Biochemist: Which surface of the target does the binder cover? The target is a GNAT superfamily N-acetyltransferase from Alphaproteobacteria, possibly one domain of it.

Target: MPYLIRTPAVEELPALSALCFRSKAVWGYDNDFMEACRRELSFDPLELRSTSIVVAEEHGRIVGVAQVKVIGKEADLLKLFVEPTALRCGVGRALFLWACGRAASVGADELVIEGDPDAAPFYRRMGAEDCGFVPSGSIDGRLLPKLVKDLRGP

The starting 90-residue minibinder: AVDEDDLEKLLEEYDEAFIKLFNKLVQMFDEDEDDEEDDEAAFAAGGGGGDDFDEEETDELLNWLLYKIQESEEMRELAEWLMKAREKAA

This is the structural model for those sequences.
């Protein structure tokens, strides 16, 4: 396996925010759109204690980041971003599996994804099912697909 | 009553233990695929690429991971301590 999952240091958070920005920018959004999303693509240091955040590291370089928050029986996948140059290395799958496993291990029944429409095909291939739409927190009038991954075994 | 700092320390300890187990299990899964080259030769030629997964394979891997995590005595012990701490905090 070419990468390792680990927790980030607080000093790494600005670089992770930049990674999220680069990853989302792959889809060709204009500058005004990307600036409107900057807050959702950033990490607050307090989130290291209130959510679970991991990075994927390959040869000493961070190539992906995921963030999950569990409240009771429900987990929210808050971030999952992969460095554009690493998209063919299975990093996104590994981070998604980590998020599912971590959430289930503490009692969550579902992982909820309110994701970028361009990323929805990835989540569908990971076995998440479409479950309607929700308003974007960053762009007035925009709807995001809501997908749900069932964490209960058969 | 369990204070907020004690609960946070248990959660951090749980997260660290989970990450170590997760990394180990994923490495074991990769090693098994290498050892079973003949059984997966045709699919391995296509499956060696980047995001080479499908829904059924991913579900099987997730179920296997959850099963192995539940088998872990360390994770069960940490989960019991975490549940007891959350009961006192509630």
């Amino acid at each position: 396996m070419p990468y390792l999952i680990r927790t980030p240091a607080v000093e790494e958070l600005p670089a992770l925010s930049a990674l999220c920005f680069r990853s989302k920018a792959v889809w060709g959004y204009d500058n005004d759109f990307m600036e409107a999303c900057r807050r959702e693509l950033s990490f607050d240091p307090l989130e290291l204690r209130s959510t679970s955040i991991v990075v994927a590291e390959e040869h000493g370089r961070i190539v992906g980041v995921a963030q999950v928050k569990v409240i009771g029986k429900e987990a929210d996948l808050l971030k999952l971003f992969v460095e554009p140059t690493a998209l063919r290395c299975g990093v996104g799958r590994a981070l998604f599996l980590w998020a599912c496993g971590r959430a289930a291990s503490v009692g969550a029944d579902e992982l909820v994804i309110e994701g970028d429409p361009d990323a929805a095909p990835f989540y569908r291939r990971m076995g998440a099912e479409d479950c309607g739409f929700v308003p974007s927190g960053s762009i007035d009038g925009r709807l995001l697909p809501k997908l749900v991954k069932d964490l209960r075994g058969p | 009553a369990v204070d907020e700092d004690d609960l946070e320390k248990l959660l951090e300890e749980y997260d660290e233990a989970f990450i170590k187990l997760f990394n180990k299990l994923v490495q074991m899964f990769d090693e098994d695929e290498d050892d079973e080259e003949d059984d997966e030769a045709a699919f391995a030629a296509g499956g060696g690429g980047g995001d080479d997964f499908d829904e059924e394979e991913t579900d099987e891997l997730l179920n296997w991971l959850l099963y192995k995590i539940q088998e872990s005595e360390e994770m069960r012990e940490l989960a019991e301590w975490l549940m007891k701490a959350r009961e006192k905090a509630a």

Structural biologist: Binder helix 1 lies across the target's N-terminal strand and the helix bearing L97, W98 and R102. Binder helix 3 runs along that same helix and reaches target R125 and M126. All structures and binding outcomes here come from computational prediction, not measurement.

Biochemist: What happens with N23→D, E55→Q and L65→N? Binder N23 touches target L4 and I5 and hydrogen-bonds to the I5 backbone, E55 meets target G127, and L65 grazes target L97.

Structural biologist: This variant is far less likely to bind, by the model, so the start remains the incumbent. No reliable pose emerges. Aspartate lacks asparagine's hydrogen-bond donor and position 65 turns polar, but the changes cannot be separated.

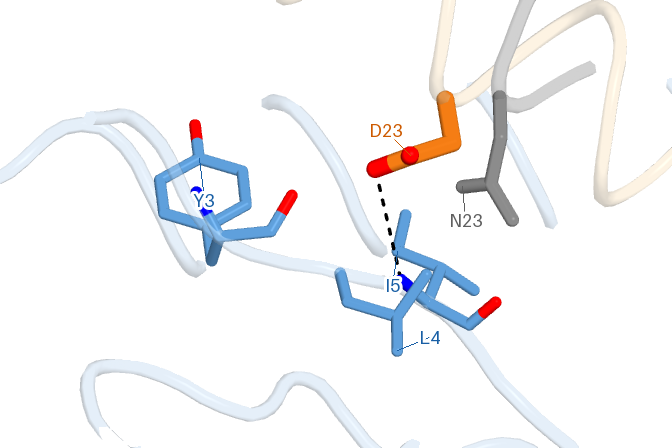
N23→D beside target Y3, L4 and I5, with the old side chain gray, the new one orange and target residues blue. In every panel, a dashed line is a polar contact in that particular model; the description keeps to bonds found in a majority of the models.

Biochemist: And V26→M, D30→F and D54→E? Binder V26 and D30, in helix 1, touch target M1, while D54 has no lasting partner.

Structural biologist: Predicted affinity is higher, and this becomes the incumbent. The pose shifts: M26 reaches target A94 and L97 as well as M1, F30 rests on M1, and E54 stays free. Methionine's reach into a nonpolar patch may help, though it is not tested alone.

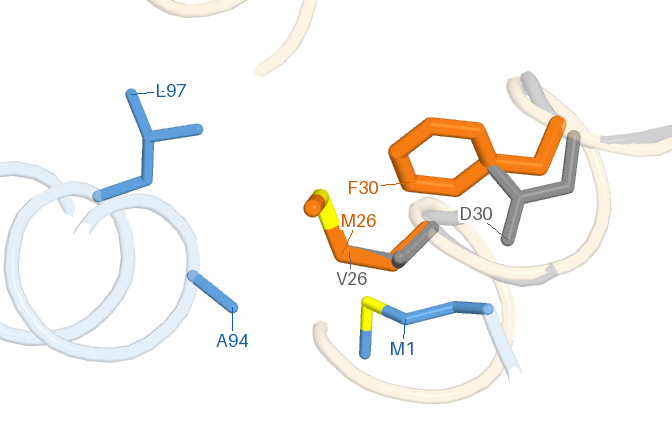
V26→M and D30→F with target M1, A94 and L97.

Biochemist: What about M26→I, at that patch, with G47→D in a loop that brushes target R125?

Structural biologist: It is a poorer predicted binder, and the incumbent stays. I26 retains only target M1, and D47 finds no steady partner. The shorter, branched isoleucine probably cannot span the distance to A94 and L97, although D47 may contribute.

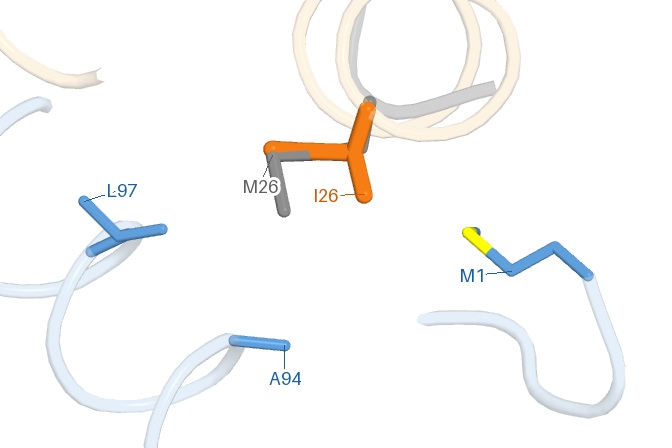
M26→I with target M1, A94 and L97.

Biochemist: Take F22→H, M26→Y and T58→E. Binder F22 sits against target I5, L97 and W98, M26 is beside it, and T58 touches target M126 and hydrogen-bonds to R93.

Structural biologist: Predicted affinity is far lower, with no dependable pose, so none is kept. All three bring polar groups toward largely hydrophobic surface, a plausible shared cost.

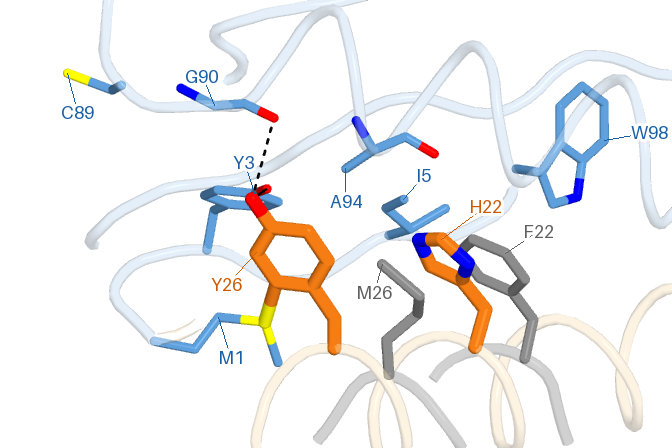
M26→Y and F22→H near target M1, I5, A94 and W98.

Biochemist: How does L11→K fare? That helix 1 leucine only skims target R49 and R102.

Structural biologist: The change is predicted to stabilize the complex and joins the incumbent. In a shifted pose, K11 lies against target R49 and T51 and hydrogen-bonds to the backbones of L48 and T51. Binder E16 also gains a bond to target T7. Lysine seems to suit this polar edge because its amine can reach backbone carbonyls that leucine cannot use.

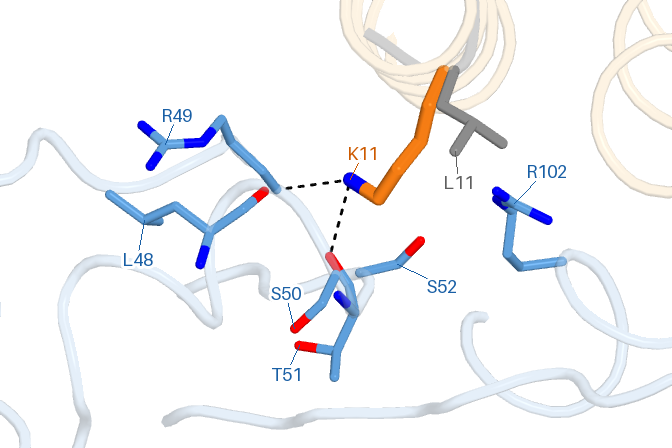
L11→K with target L48, R49, T51 and R102.

Biochemist: Suppose we pair F30→D with E55→G. F30 touches target M1, while E55 touches target G127 and shares a backbone hydrogen bond with R125.

Structural biologist: Predicted affinity is about the same, and the incumbent stands. The pose moves, D30 bonds to the target's M1 backbone, G55 hardly reaches R125, and binder E54 gains a salt bridge to R125. Neither old side chain looks essential, unless the effects cancel.

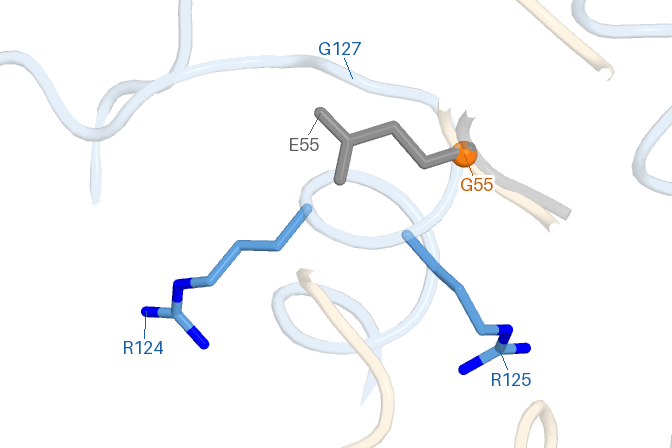
E55→G with target R124, R125 and G127.

Biochemist: What of D5→E, in a binder loop without steady target contact?

Structural biologist: It is neither a better nor a poorer predicted binder, and is not adopted. E5 also lacks a partner, as might be expected for a conservative change off the interface. Binder T58 loses its bond to target R93 without evident cost.

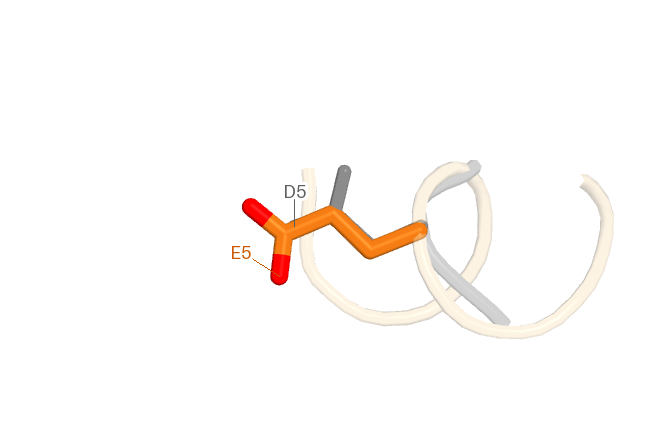
D5→E, with no target residue close enough to draw.

Biochemist: And G47→F with R86→W? Binder G47 now grazes target F122, and R86, in helix 4, grazes target V70 and V106.

Structural biologist: The model finds binding about equally likely, so the incumbent holds. F47 just brushes target R93, and W86 target V70. Large rings presumably add little when they bury so little surface.

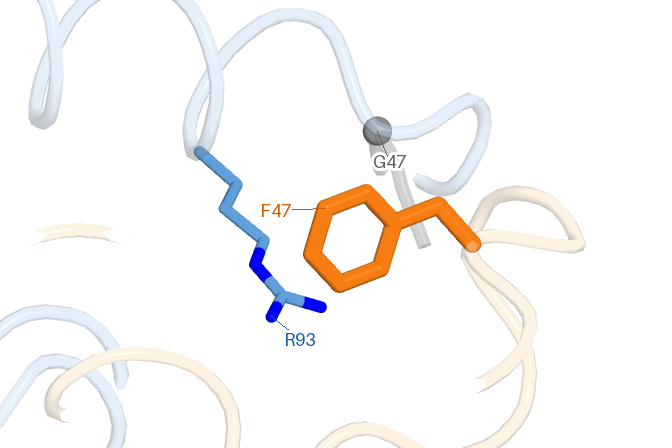
G47→F near target R93, with the old binder laid onto the new pose.

Biochemist: What does E55→G do with T58→M? E55 still meets target R125 and G127, and T58 touches target L97 and M126 and bonds to R93.

Structural biologist: This is a better predicted binder and the new incumbent. The pose shifts, and M58 nestles among target R93, F96, L97 and M126. G55 keeps the backbone bond to R125, which binder E54 now salt-bridges. Methionine filling a mostly nonpolar hollow is the likelier cause, since G55 brought no gain alongside D30, but neither change is isolated.

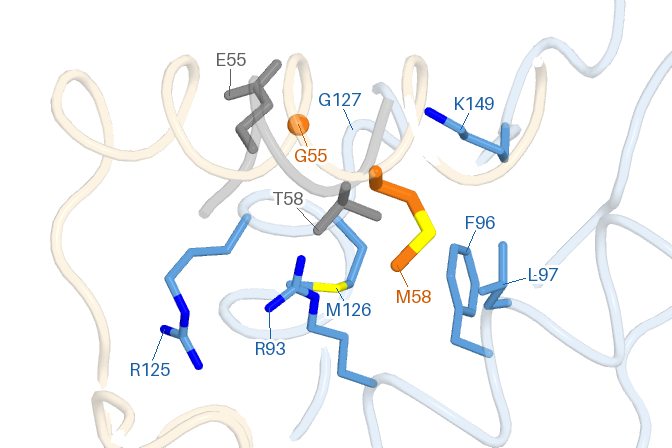
T58→M and E55→G with target R93, F96, L97, R125 and M126.

Biochemist: Consider Q27→E and L62→Y. Q27 has no regular partner, and L62, in helix 3, rests on target L97 and C100.

Structural biologist: The pair is predicted to destabilize the complex and is dropped. E27 remains free. Y62 touches target C100 and L151 and bonds to the L151 backbone, but leaves L97. Binder M26 also loses L97, and M58 loses target F96, so the ring may disturb nearby packing.

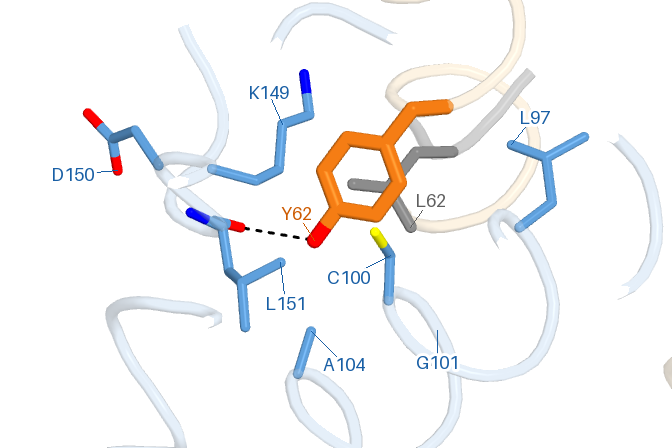
L62→Y with target L97, C100 and L151.

Biochemist: What if that leucine changes as L62→M, together with L65→P? Binder L65 also leans on target L97.

Structural biologist: By the model, binding is far less likely, and the incumbent stays. The pose changes, with M62 against target R93 and M126 and P65 out of steady contact. Binder E54 and G55 lose target R125. Proline probably distorts helix 3, though methionine's share is unknown.

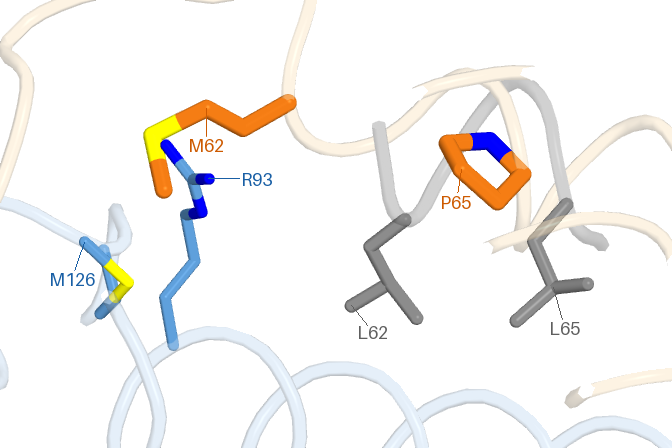
L62→M and L65→P with target R93 and M126, the old binder laid onto the new pose.

Biochemist: How about E8→Q, K11→R and E16→F? E8 salt-bridges target R49, K11 touches R49 and bonds to the target's T51 backbone, and E16 bonds to target T7.

Structural biologist: Predicted affinity is lower, so these are set aside. Q8 hydrogen-bonds to R49, R11 bonds to the R49 backbone instead of T51, and F16 has no stable contact. Several polar interactions change together, and any might be responsible.

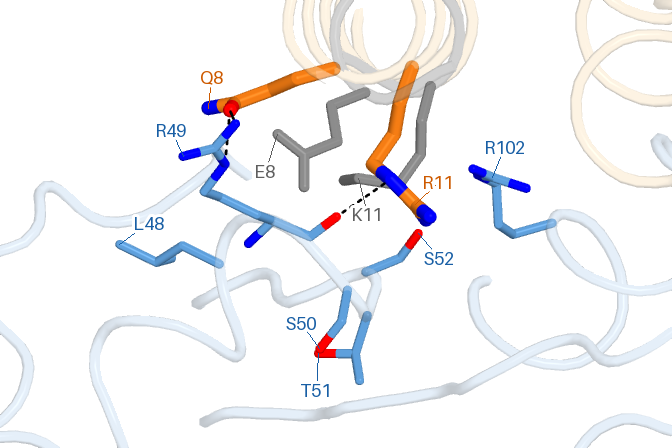
K11→R and E8→Q with target L48, R49 and T51.

Biochemist: And M83→T, where helix 4 touches target V106?

Structural biologist: That makes a poorer predicted binder, so M83 stays. T83 hydrogen-bonds to the V106 backbone but no longer packs against the valine. Nonpolar contact seems worth more here than the bond.

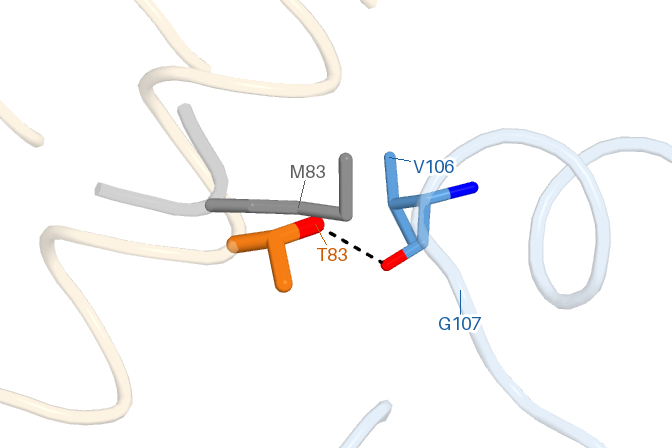
M83→T with target V106 and G107.

Biochemist: What comes of E8→V, at the glutamate that salt-bridges target R49?

Structural biologist: Predicted affinity is essentially unchanged, and the incumbent keeps E8. V8 still touches R49, while binder D5 picks up a salt bridge to it. That particular ion pair appears replaceable, perhaps because other acids lie nearby.

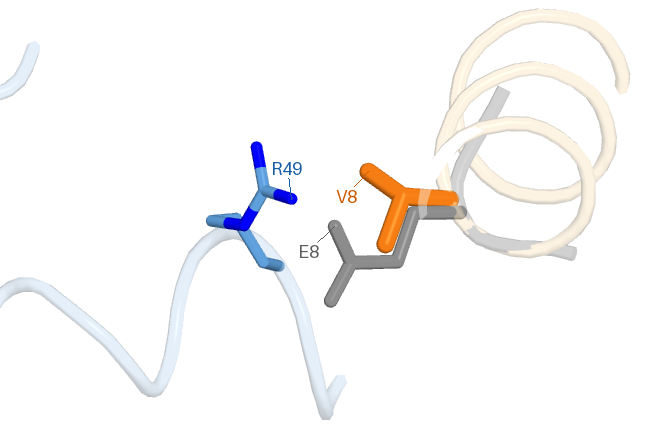
E8→V with target R49.

Biochemist: What about L62→Y alone, replacing the leucine on target L97 and C100?

Structural biologist: It is less likely to bind, by the model, so leucine stays and tyrosine carries a cost of its own. Y62 keeps both contacts this time and again bonds to the target's L151 backbone. But binder M58 again loses target F96, and binder F18 and L66 lose target S105 and G101, respectively. The ring is probably too bulky for its neighbors to stay seated.

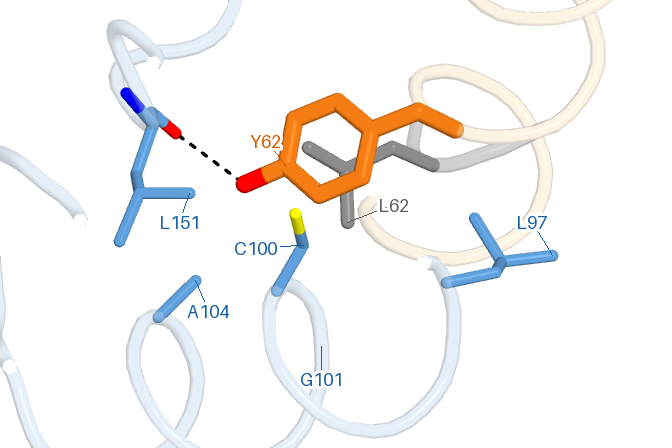
L62→Y with target L97, C100, G101, A104 and L151.

Biochemist: And E16→D, F18→G and L61→E? E16 bonds to target T7, F18 covers target W98, G101, R102 and S105, and L61 touches target L97.

Structural biologist: The combination is predicted to destabilize the complex severely and is not kept. The model cannot place the binder with confidence. Glycine removes a broad aromatic contact and tends to weaken helices, while E61 brings charge to a hydrophobic spot. Either could matter, as could the shorter D16.

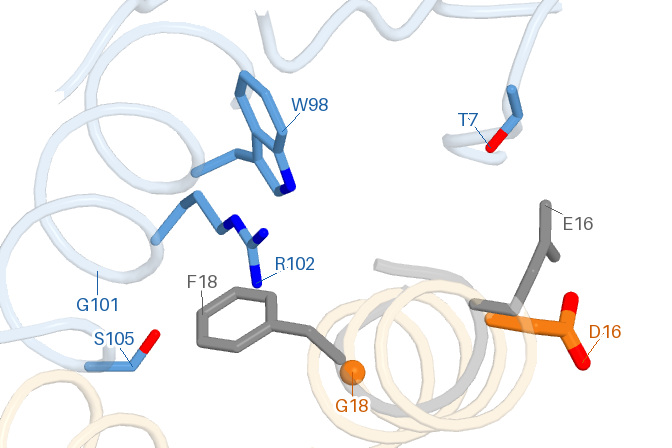
F18→G and E16→D with target T7, W98, G101, R102 and S105.

Biochemist: What happens with F22→M and A42→S? F22 contacts target I5, L97 and W98, while A42, in helix 2, has no consistent partner.

Structural biologist: Predicted affinity is lower, and the incumbent remains. M22 keeps L97 and W98 but loses I5, and binder M26 and L62 slip off L97. S42 makes no steady contact, so the missing ring is the likelier cause.

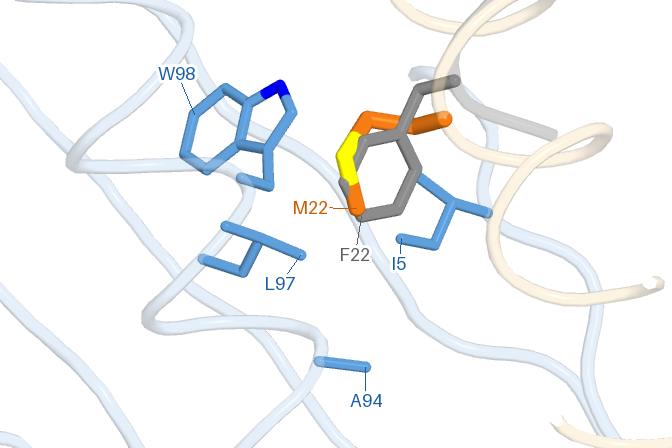
F22→M with target I5, A94, L97 and W98.

Biochemist: Which design is best overall?

Structural biologist: The one carrying L11→K, V26→M, D30→F, D54→E, E55→G and T58→M. It is a far better predicted binder than the start, with a confidently modelled interface.

Final design: AVDEDDLEKLKEEYDEAFIKLFNKLMQMFFEDEDDEEDDEAAFAAGGGGGDDFEGEEMDELLNWLLYKIQESEEMRELAEWLMKAREKAA

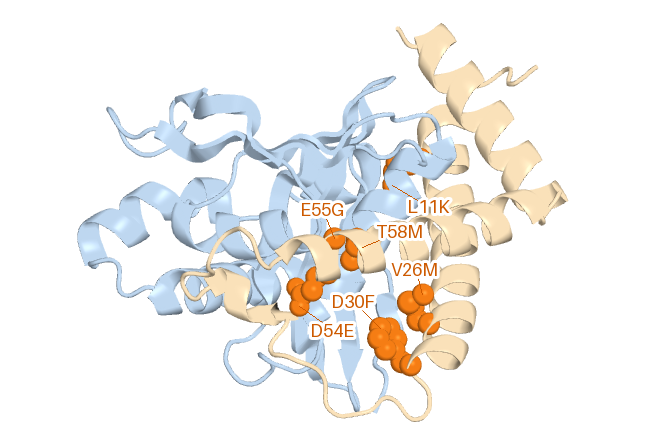
The whole final complex, with the target pale blue, the binder pale orange and side chains that differ from the start as orange spheres.

Biochemist: So what does this target want from a binder?

Structural biologist: The predictions favor a fitted hydrophobic core around target L97 and W98. On the binder, that means phenylalanines at 18 and 22, long flexible methionines at 26 and 58, and leucines at 61, 62 and 65, with M83 covering target V106. Much of that evidence comes from combined changes, while the preferences for L62 over tyrosine, M83 over threonine and K11 over leucine are isolated.

At the rim, they favor binder K11 reaching target backbone near T51, and N23 bonding to the target's I5 backbone. Binder D15, E54, E57 and D59 pair with target R102, R125, R93 and K149, respectively, although none is tested alone. Binder positions 5, 8, 30, 47, 55 and 86 appear tolerant. The predictions argue against polar groups in the core, proline or glycine in place of its helical residues, and giving up nonpolar packing for one extra hydrogen bond.